The target was a DUF1934 domain-containing protein from Eubacteriales.

Target sequence: MTKDVLLRIKGLQSVEAEEETVEMIAPGIYFERDGKHYIKYDEAVEGTEETIQNLIKVDGSSMEVTKRGVTNAHMVFERNKKNHTYYSTPFGNLLVGISAKDIVLKAAEDSLDIKVEYALEVNYEHLADCTISMNVQSKKRAHLHL

Starting binder sequence: MRKSRYLQKLLEVAFRVVGVDPGNLSEEDVIRLKAVLFVFRDMGIMSDEDYREMEEIVERMLRR

Backbone model:
Amino acid sequence: MTKDVLLRIKGLQSVEAEEETVEMIAPGIYFERDGKHYIKYDEAVEGTEETIQNLIKVDGSSMEVTKRGVTNAHMVFERNKKNHTYYSTPFGNLLVGISAKDIVLKAAEDSLDIKVEYALEVNYEHLADCTISMNVQSKKRAHLHL
Amino acid sequence: MRKSRYLQKLLEVAFRVVGVDPGNLSEEDVIRLKAVLFVFRDMGIMSDEDYREMEEIVERMLRR
Repeated sequence: MTKDVLLRIKGLQSVEAEEETVEMIAPGIYFERDGKHYIKYDEAVEGTEETIQNLIKVDGSSMEVTKRGVTNAHMVFERNKKNHTYYSTPFGNLLVGISAKDIVLKAAEDSLDIKVEYALEVNYEHLADCTISMNVQSKKRAHLHL
Repeated sequence: MRKSRYLQKLLEVAFRVVGVDPGNLSEEDVIRLKAVLFVFRDMGIMSDEDYREMEEIVERMLRR
């Protein structure tokens, strides 16, 4: 896996029997430490020069997502456990609950695939059943000038 | 159509989370609804485009 990566995130959500997908693609930074995978990427905030800095830390049993900037959160996805975090927004804080059912990690030489199934709560109210699919791909410099 | 029903359900959930009557919103209620909508967008439950549309709808409800 190269340090520079392309991150593809696809969310599939079911809300009271209605389903939708949301996709994002971003450049990111990858590193590995103590058997864990780390992915850093930034999100732009429309209409400003500010960003939201994201750090994803994942292994075969858990995923953590830390957001810093105009939002602040530390989300923990642990297989078969419920975790809560305060989610700070420009409009106030909310209590977010995450009940992860499954986490699947598949690592290859130049790719990392992560799939997480979880139930989402906000202020103890069930909101959605979600599946996150992430692909992290090496950026290769294959531009040849002949 | 399908997307419209999905967004309608998200808004209904937002009203339940905040605990408000959509026919009688205060300014404080609108702020709390915006917080919920922002989390939906930020967690990838809702696209940026749909978030902006929903935010405008909620603001119009206050002015009615």

All structures and outcomes below were computed, and none was tested by experiment.

The first mutant changed binder arginine 2 to methionine and lysine 3 to aspartate, and was classed as neutral for predicted affinity. In helix 1, Arg2 and Lys3 had only grazed target Glu18 and Glu20, respectively, and neither replacement made a lasting contact. Binder Asp50 came near the like-charged target Glu20. The starting design remained the running best.

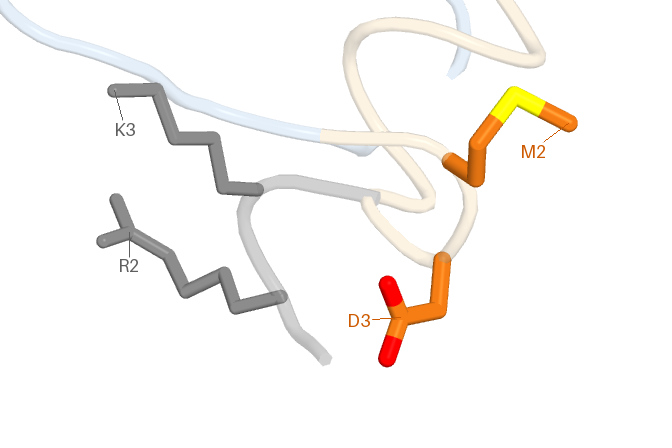
Binder arginine 2 to methionine and lysine 3 to aspartate, with the old binder overlaid on the new pose and no target residue in range (throughout the close-ups, old side chains are gray, new ones orange and target residues blue). Here and below, any dashes link polar atoms that lie close in one sampled model; the text counts only contacts that most of the models share.

The binder carrying glutamate 12 to aspartate matched the running best in predicted binding. The shorter side chain, on helix 1, still held a negative charge near target Glu16, so any repulsion presumably persisted.

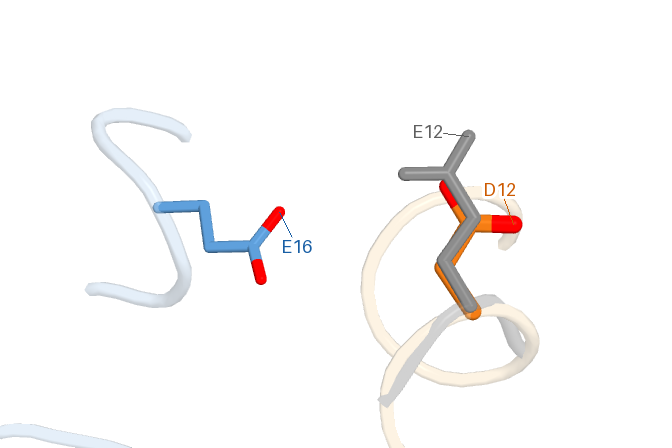
Binder glutamate 12 to aspartate, with target Glu16.

With binder glutamine 8 changed to glutamate, the complex was expected to form about as readily. Neither side chain at this helix 1 position engaged the target steadily, which probably explained why the added charge mattered little.

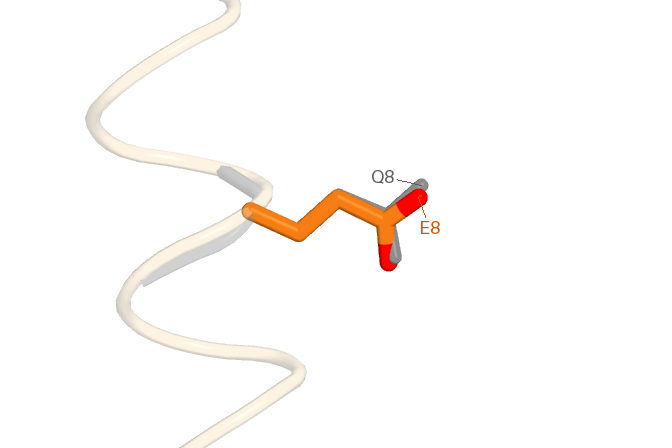
Binder glutamine 8 to glutamate, with no target residue near enough to draw.

The swap of binder lysine 34 to tyrosine was classed as neutral for predicted affinity. Both residues rested against target Phe91 from helix 2, and the aromatic ring apparently offered no advantage over lysine's hydrocarbon stem.

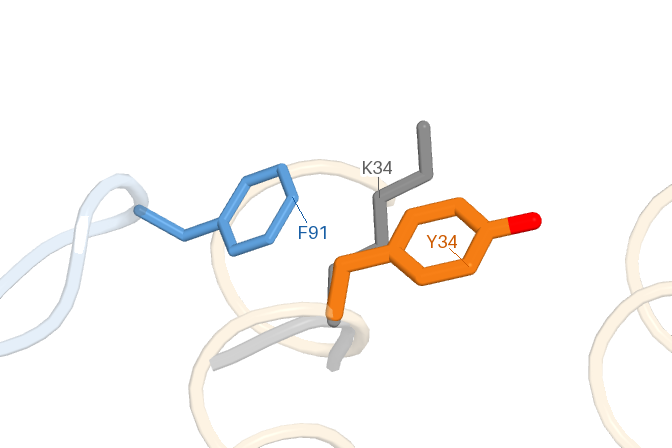
Binder lysine 34 to tyrosine, with target Phe91.

A mutant bearing arginine 2 to histidine performed on a par with the running best in modelled binding. Arginine had brushed target Glu18, and histidine brushed Glu18 and Glu20, again suggesting a position on the fringe of the interface.

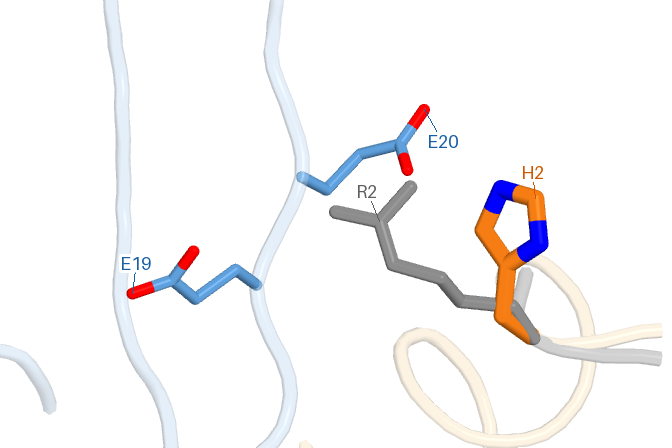
Binder arginine 2 to histidine, with target Glu19 and Glu20.

When the binder underwent glutamate 12 to valine, the complex was predicted to form about as readily. The swap removed the negative charge beside target Glu16, but valine made no lasting contact of its own. The like-charge pairing had apparently cost little.

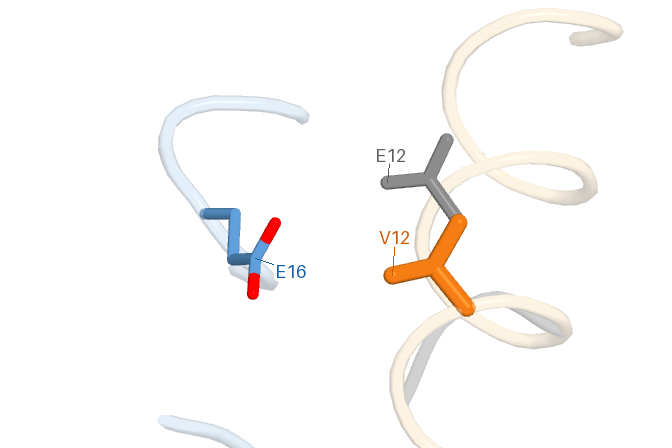
Binder glutamate 12 to valine, with target Glu16.

Changing binder methionine 46 to valine was classed as enhancing predicted affinity. In the loop between helices 2 and 3, both residues only skimmed target Val22, so the contacts did not explain the gain. A short, branched side chain might have suited the loop's own shape better. This mutant became the running best, and Val46 was carried forward.

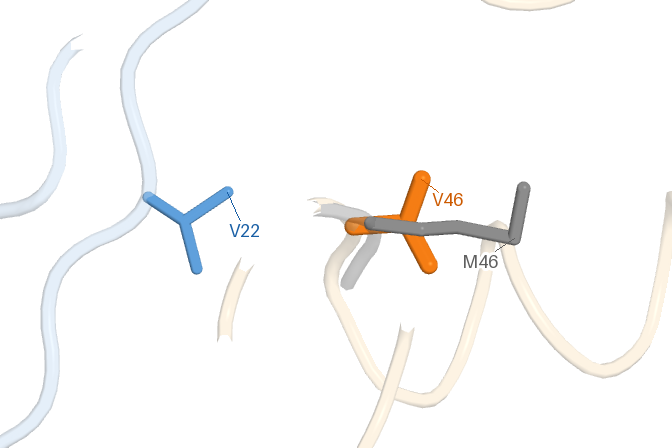
Binder methionine 46 to valine, with target Val22.

The binder carrying phenylalanine 38 to glutamate matched the running best in predicted binding. From helix 2, the ring had lain against target Val70, Thr71, Thr89, Pro90 and Phe91, whereas glutamate held no steady contact. Binder Lys34 and Ala35 also left target Phe91, and Ala35 traded target Leu94 for Thr89. New packing of binder Lys9 on target Val15 and binder Ile45 on target Leu127 might have compensated.

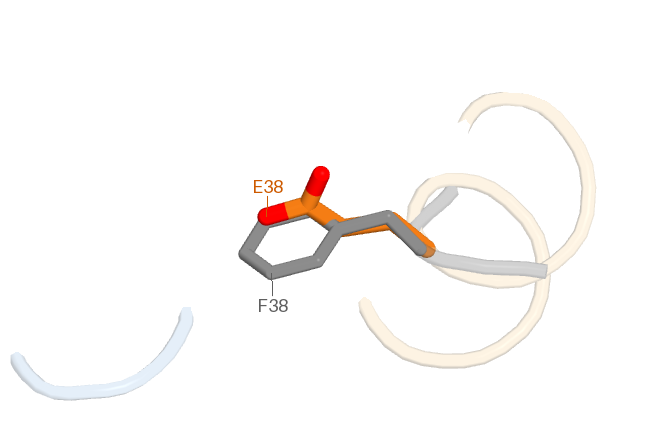
Binder phenylalanine 38 to glutamate, with the old binder overlaid on the new pose and no target residue in range.

With binder arginine 5 changed to tyrosine and tyrosine 6 to arginine, the complex was expected to form less readily. Tyr5 still touched target Glu18 but could not keep arginine's salt bridge to it. The original Tyr6 had spread from helix 1 across target Gln13, Val15, Glu18, Glu19 and Glu20, while Arg6 reached only Glu20, forming a salt bridge. That charge pair might have been a poor exchange for broad packing, although either swap could have caused the decline.

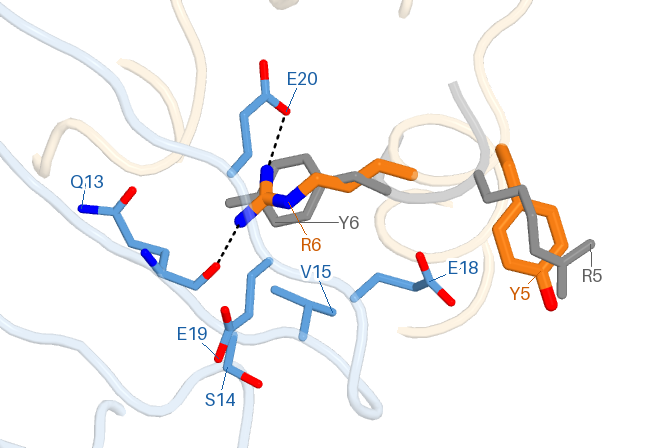
Binder tyrosine 6 to arginine and arginine 5 to tyrosine, with target Gln13, Ser14, Val15, Glu18, Glu19 and Glu20.

The swap of binder aspartate 48 to glutamate, in helix 3, was classed as neutral for predicted affinity. The longer side chain packed against target Glu46 but kept the like-charge pairing with it. Binder Arg5 lost its salt bridge to target Glu18, suggesting that this bridge was dispensable.

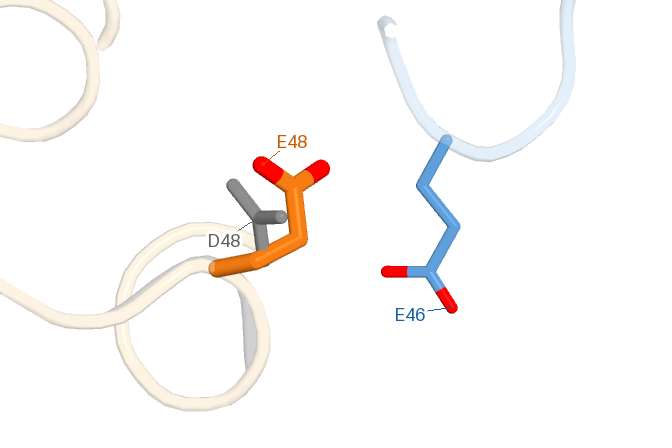
Binder aspartate 48 to glutamate, with target Glu46.

A mutant bearing phenylalanine 38 to asparagine was level with the running best in modelled binding. Like glutamate, asparagine gave up the ring's contacts, and the neighbouring binder residues 34 and 35 left target Phe91. Binder Lys9 again met target Val15, and binder Lys3 formed a salt bridge with target Glu20. With both polar replacements tolerated, Phe38 appeared less important than its extensive packing implied.

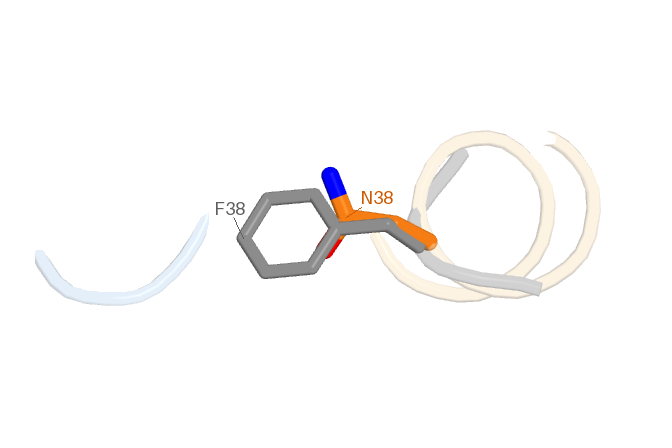
Binder phenylalanine 38 to asparagine, with the old binder overlaid on the new pose and no target residue in range.

When the binder underwent isoleucine 45 to arginine, the complex was predicted to form less readily. This loop residue had packed against target Gln13 and Leu120. Arginine hydrogen-bonded to Gln13 and reached target Cys130 but abandoned Leu120, and binder Tyr6, Leu10 and Val17 each lost some packing. A long, charged side chain probably fitted this partly hydrophobic site poorly, despite its hydrogen bonds.

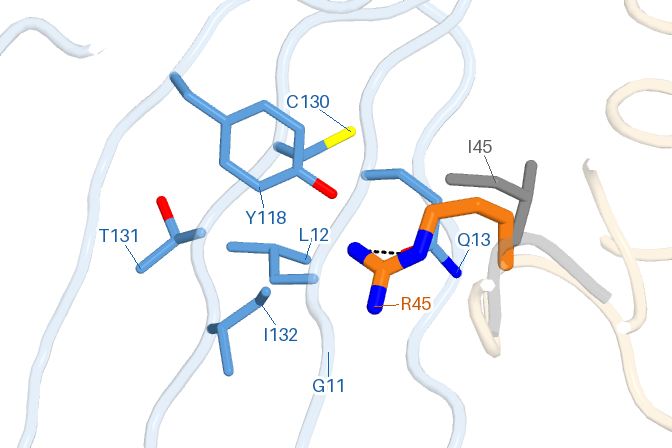
Binder isoleucine 45 to arginine, with target Gly11, Leu12, Gln13, Tyr118, Cys130, Thr131 and Ile132.

Changing binder alanine 35 to lysine and arginine 52 to lysine was classed as neutral for predicted affinity. Lys35, on helix 2, kept alanine's contacts with target Phe91 and Leu94, extended to Gly92 and hydrogen-bonded to the backbone of Asn93. Lys52, on helix 3, preserved the salt bridge to target Glu46 but not the packing against it, and binder Ile31 left target Phe91. Gains and losses might have cancelled.

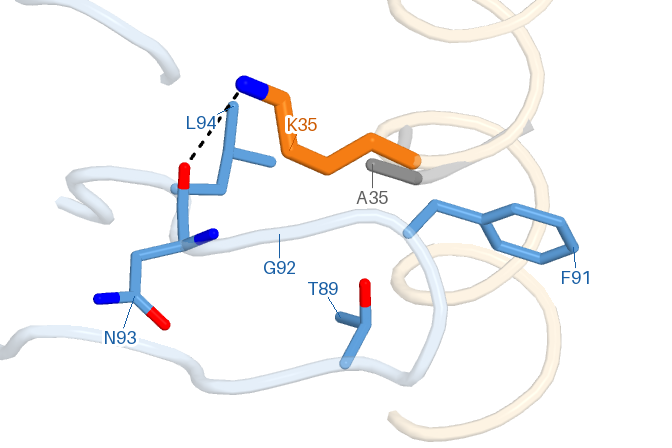
Binder alanine 35 to lysine, with target Thr89, Phe91, Gly92, Asn93 and Leu94.

The binder carrying valine 17 to methionine and valine 46 to histidine fell far short of the running best in predicted binding. On helix 1, Met17 kept target Val122 and Glu125 but exchanged Asn123 for Leu127. Binder Val13 lost its own contact with that leucine, and binder Tyr6 lost target Gln13. His46, like valine, scarcely met target Val22. Methionine might have crowded its neighbour, or histidine disturbed the loop, but the effects could not be separated.

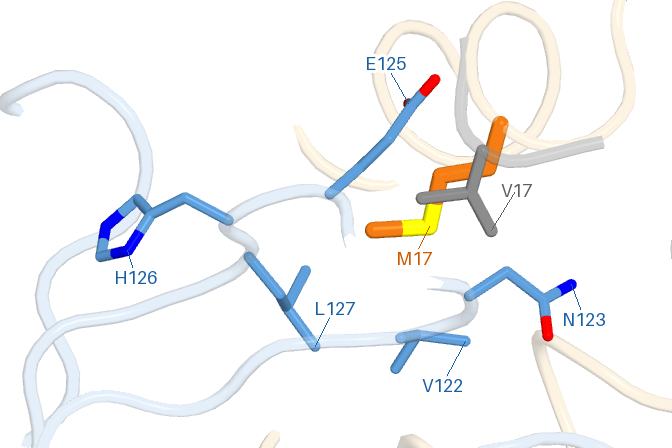
Binder valine 17 to methionine, with target Val122, Asn123, Glu125, His126 and Leu127.

With binder tyrosine 6 changed to glutamate, the complex was expected to form less readily. The ring's broad packing vanished, and a negative charge now sat near target Glu18. Binder Arg5 lost its hold on Glu18, while binder Lys9 moved its salt bridge there from target Glu16. This lone swap showed that position 6 mattered, probably through lost packing aggravated by repulsion.

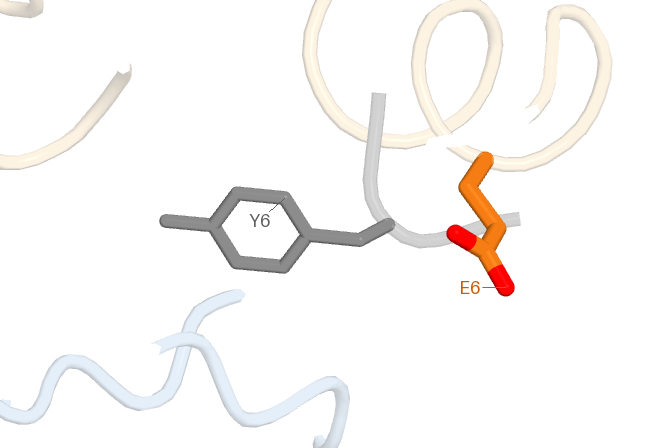
Binder tyrosine 6 to glutamate, with the old binder overlaid on the new pose and no target residue in range.

The mutant combining tyrosine 6 to methionine with methionine 43 to phenylalanine was classed as sharply reducing predicted affinity. Met6 retained target Val15, Glu18 and Glu20 but missed Gln13 and Glu19. On helix 2, Phe43 kept methionine's contacts with target Met75, Tyr87 and Leu120 and added Val96, Ile98 and Tyr118. Binder Lys9, however, lost its salt bridge to target Glu16. The rigid ring might have overfilled this hydrophobic pocket, or the loss of Tyr6 might have been chiefly responsible.

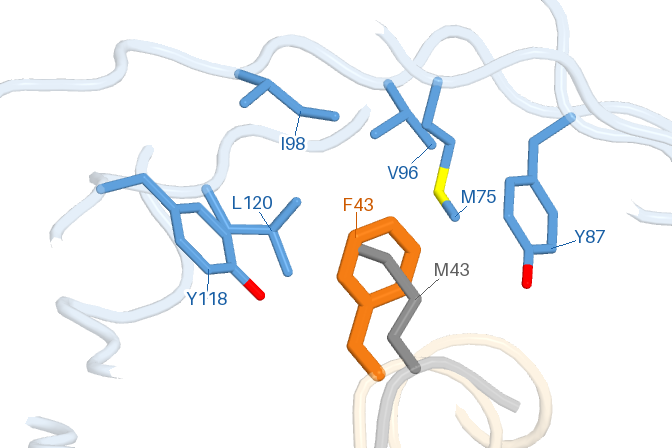
Binder methionine 43 to phenylalanine, with target Met75, Tyr87, Val96, Ile98, Tyr118 and Leu120.

A mutant bearing tyrosine 6 to phenylalanine and arginine 41 to threonine matched the running best in modelled binding. Phe6 covered the same target residues as tyrosine, suggesting that the ring mattered more than the hydroxyl. On helix 2, Thr41 gave up arginine's hydrogen bond to the backbone of target Ala44. The backbone hydrogen bond from binder Gly44 to target Gln13 also disappeared, with no evident net cost.

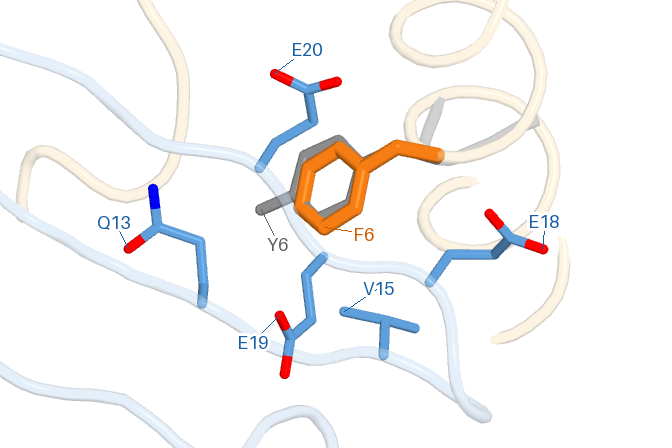
Binder tyrosine 6 to phenylalanine, with target Gln13, Val15, Glu18, Glu19 and Glu20.

When the binder underwent valine 17 to isoleucine and aspartate 42 to glycine, the complex was predicted to form more readily. Ile17 kept valine's packing against target Val122, Asn123 and Glu125. On helix 2, Asp42 had formed a salt bridge with target Lys67 and hydrogen bonds to Thr71 and Tyr87, but it had also sat near the like-charged Glu43. Gly42 replaced all this with a backbone hydrogen bond to Lys67, and binder Arg41 gained a salt bridge to target Glu43. Relief of repulsion or a snugger isoleucine might have helped, though neither swap was tested alone. Both were carried forward in the new running best.

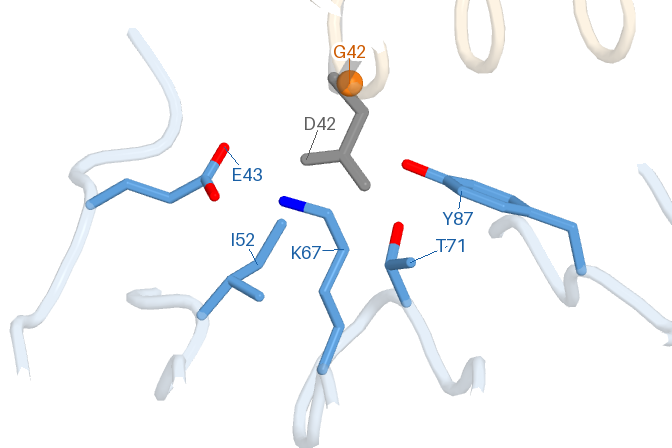
Binder aspartate 42 to glycine, with target Glu43, Ile52, Lys67, Thr71 and Tyr87.

The swap of binder lysine 3 to histidine was classed as neutral for predicted affinity. Lysine had only grazed target Glu20 and histidine made no lasting contact, so there was apparently little to lose. The running best was unchanged.

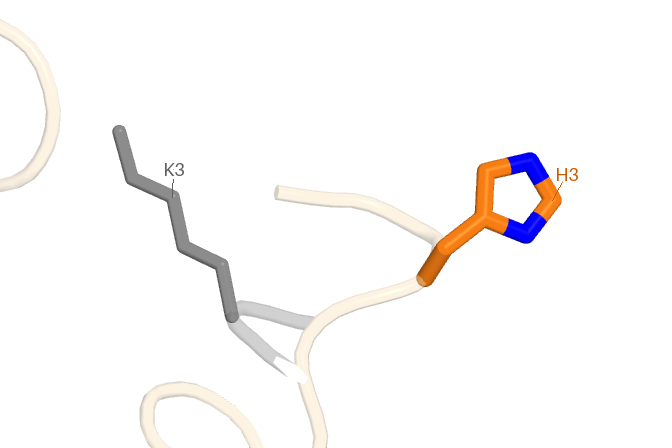
Binder lysine 3 to histidine, with the old binder overlaid on the new pose and no target residue in range.

The best design overall combined valine 17 to isoleucine, aspartate 42 to glycine and methionine 46 to valine. It was predicted to bind far better than the starting design, and its interface was modelled with confidence.

Final binder sequence: MRKSRYLQKLLEVAFRIVGVDPGNLSEEDVIRLKAVLFVFRGMGIVSDEDYREMEEIVERMLRR

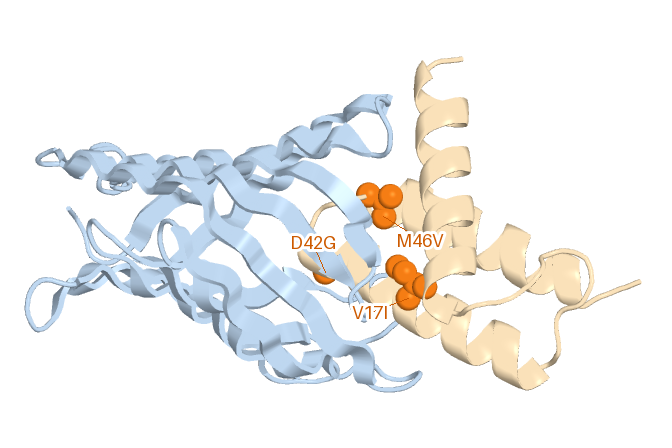
The whole final complex, with the target in pale blue, the binder in pale orange and the side chains that differ from the start as orange spheres.

Taken together, the predictions favored an aromatic ring, tyrosine or phenylalanine, at binder position 6, lying across the target strands bearing Gln13, Val15 and Glu18 to Glu20. They also favored a hydrophobic centre, with binder Met43 against target Met75, Tyr87 and Leu120, and binder Ile45 against Gln13 and Leu120. Binder Leu10, Val13, Val36, Val39 and Phe40 added nonpolar packing, and binder Lys9 and Arg16 paired with target Glu16, though none of these was varied. Valine was preferred to methionine at binder position 46. Isoleucine 17 and glycine 42 were favored as a pair, with binder Arg41 meeting target Glu43. Binder positions 2, 3, 8, 12, 34, 38 and 48 tolerated the swaps tried.

The predictions argued against glutamate at binder position 6 and arginine at 45. They also disfavored the combinations Tyr5 with Arg6, Met17 with His46, and Met6 with Phe43. On this target, they favored keeping the aromatic and aliphatic packing at positions 6 and 45 over trading it for charged side chains, even ones that formed new polar bonds.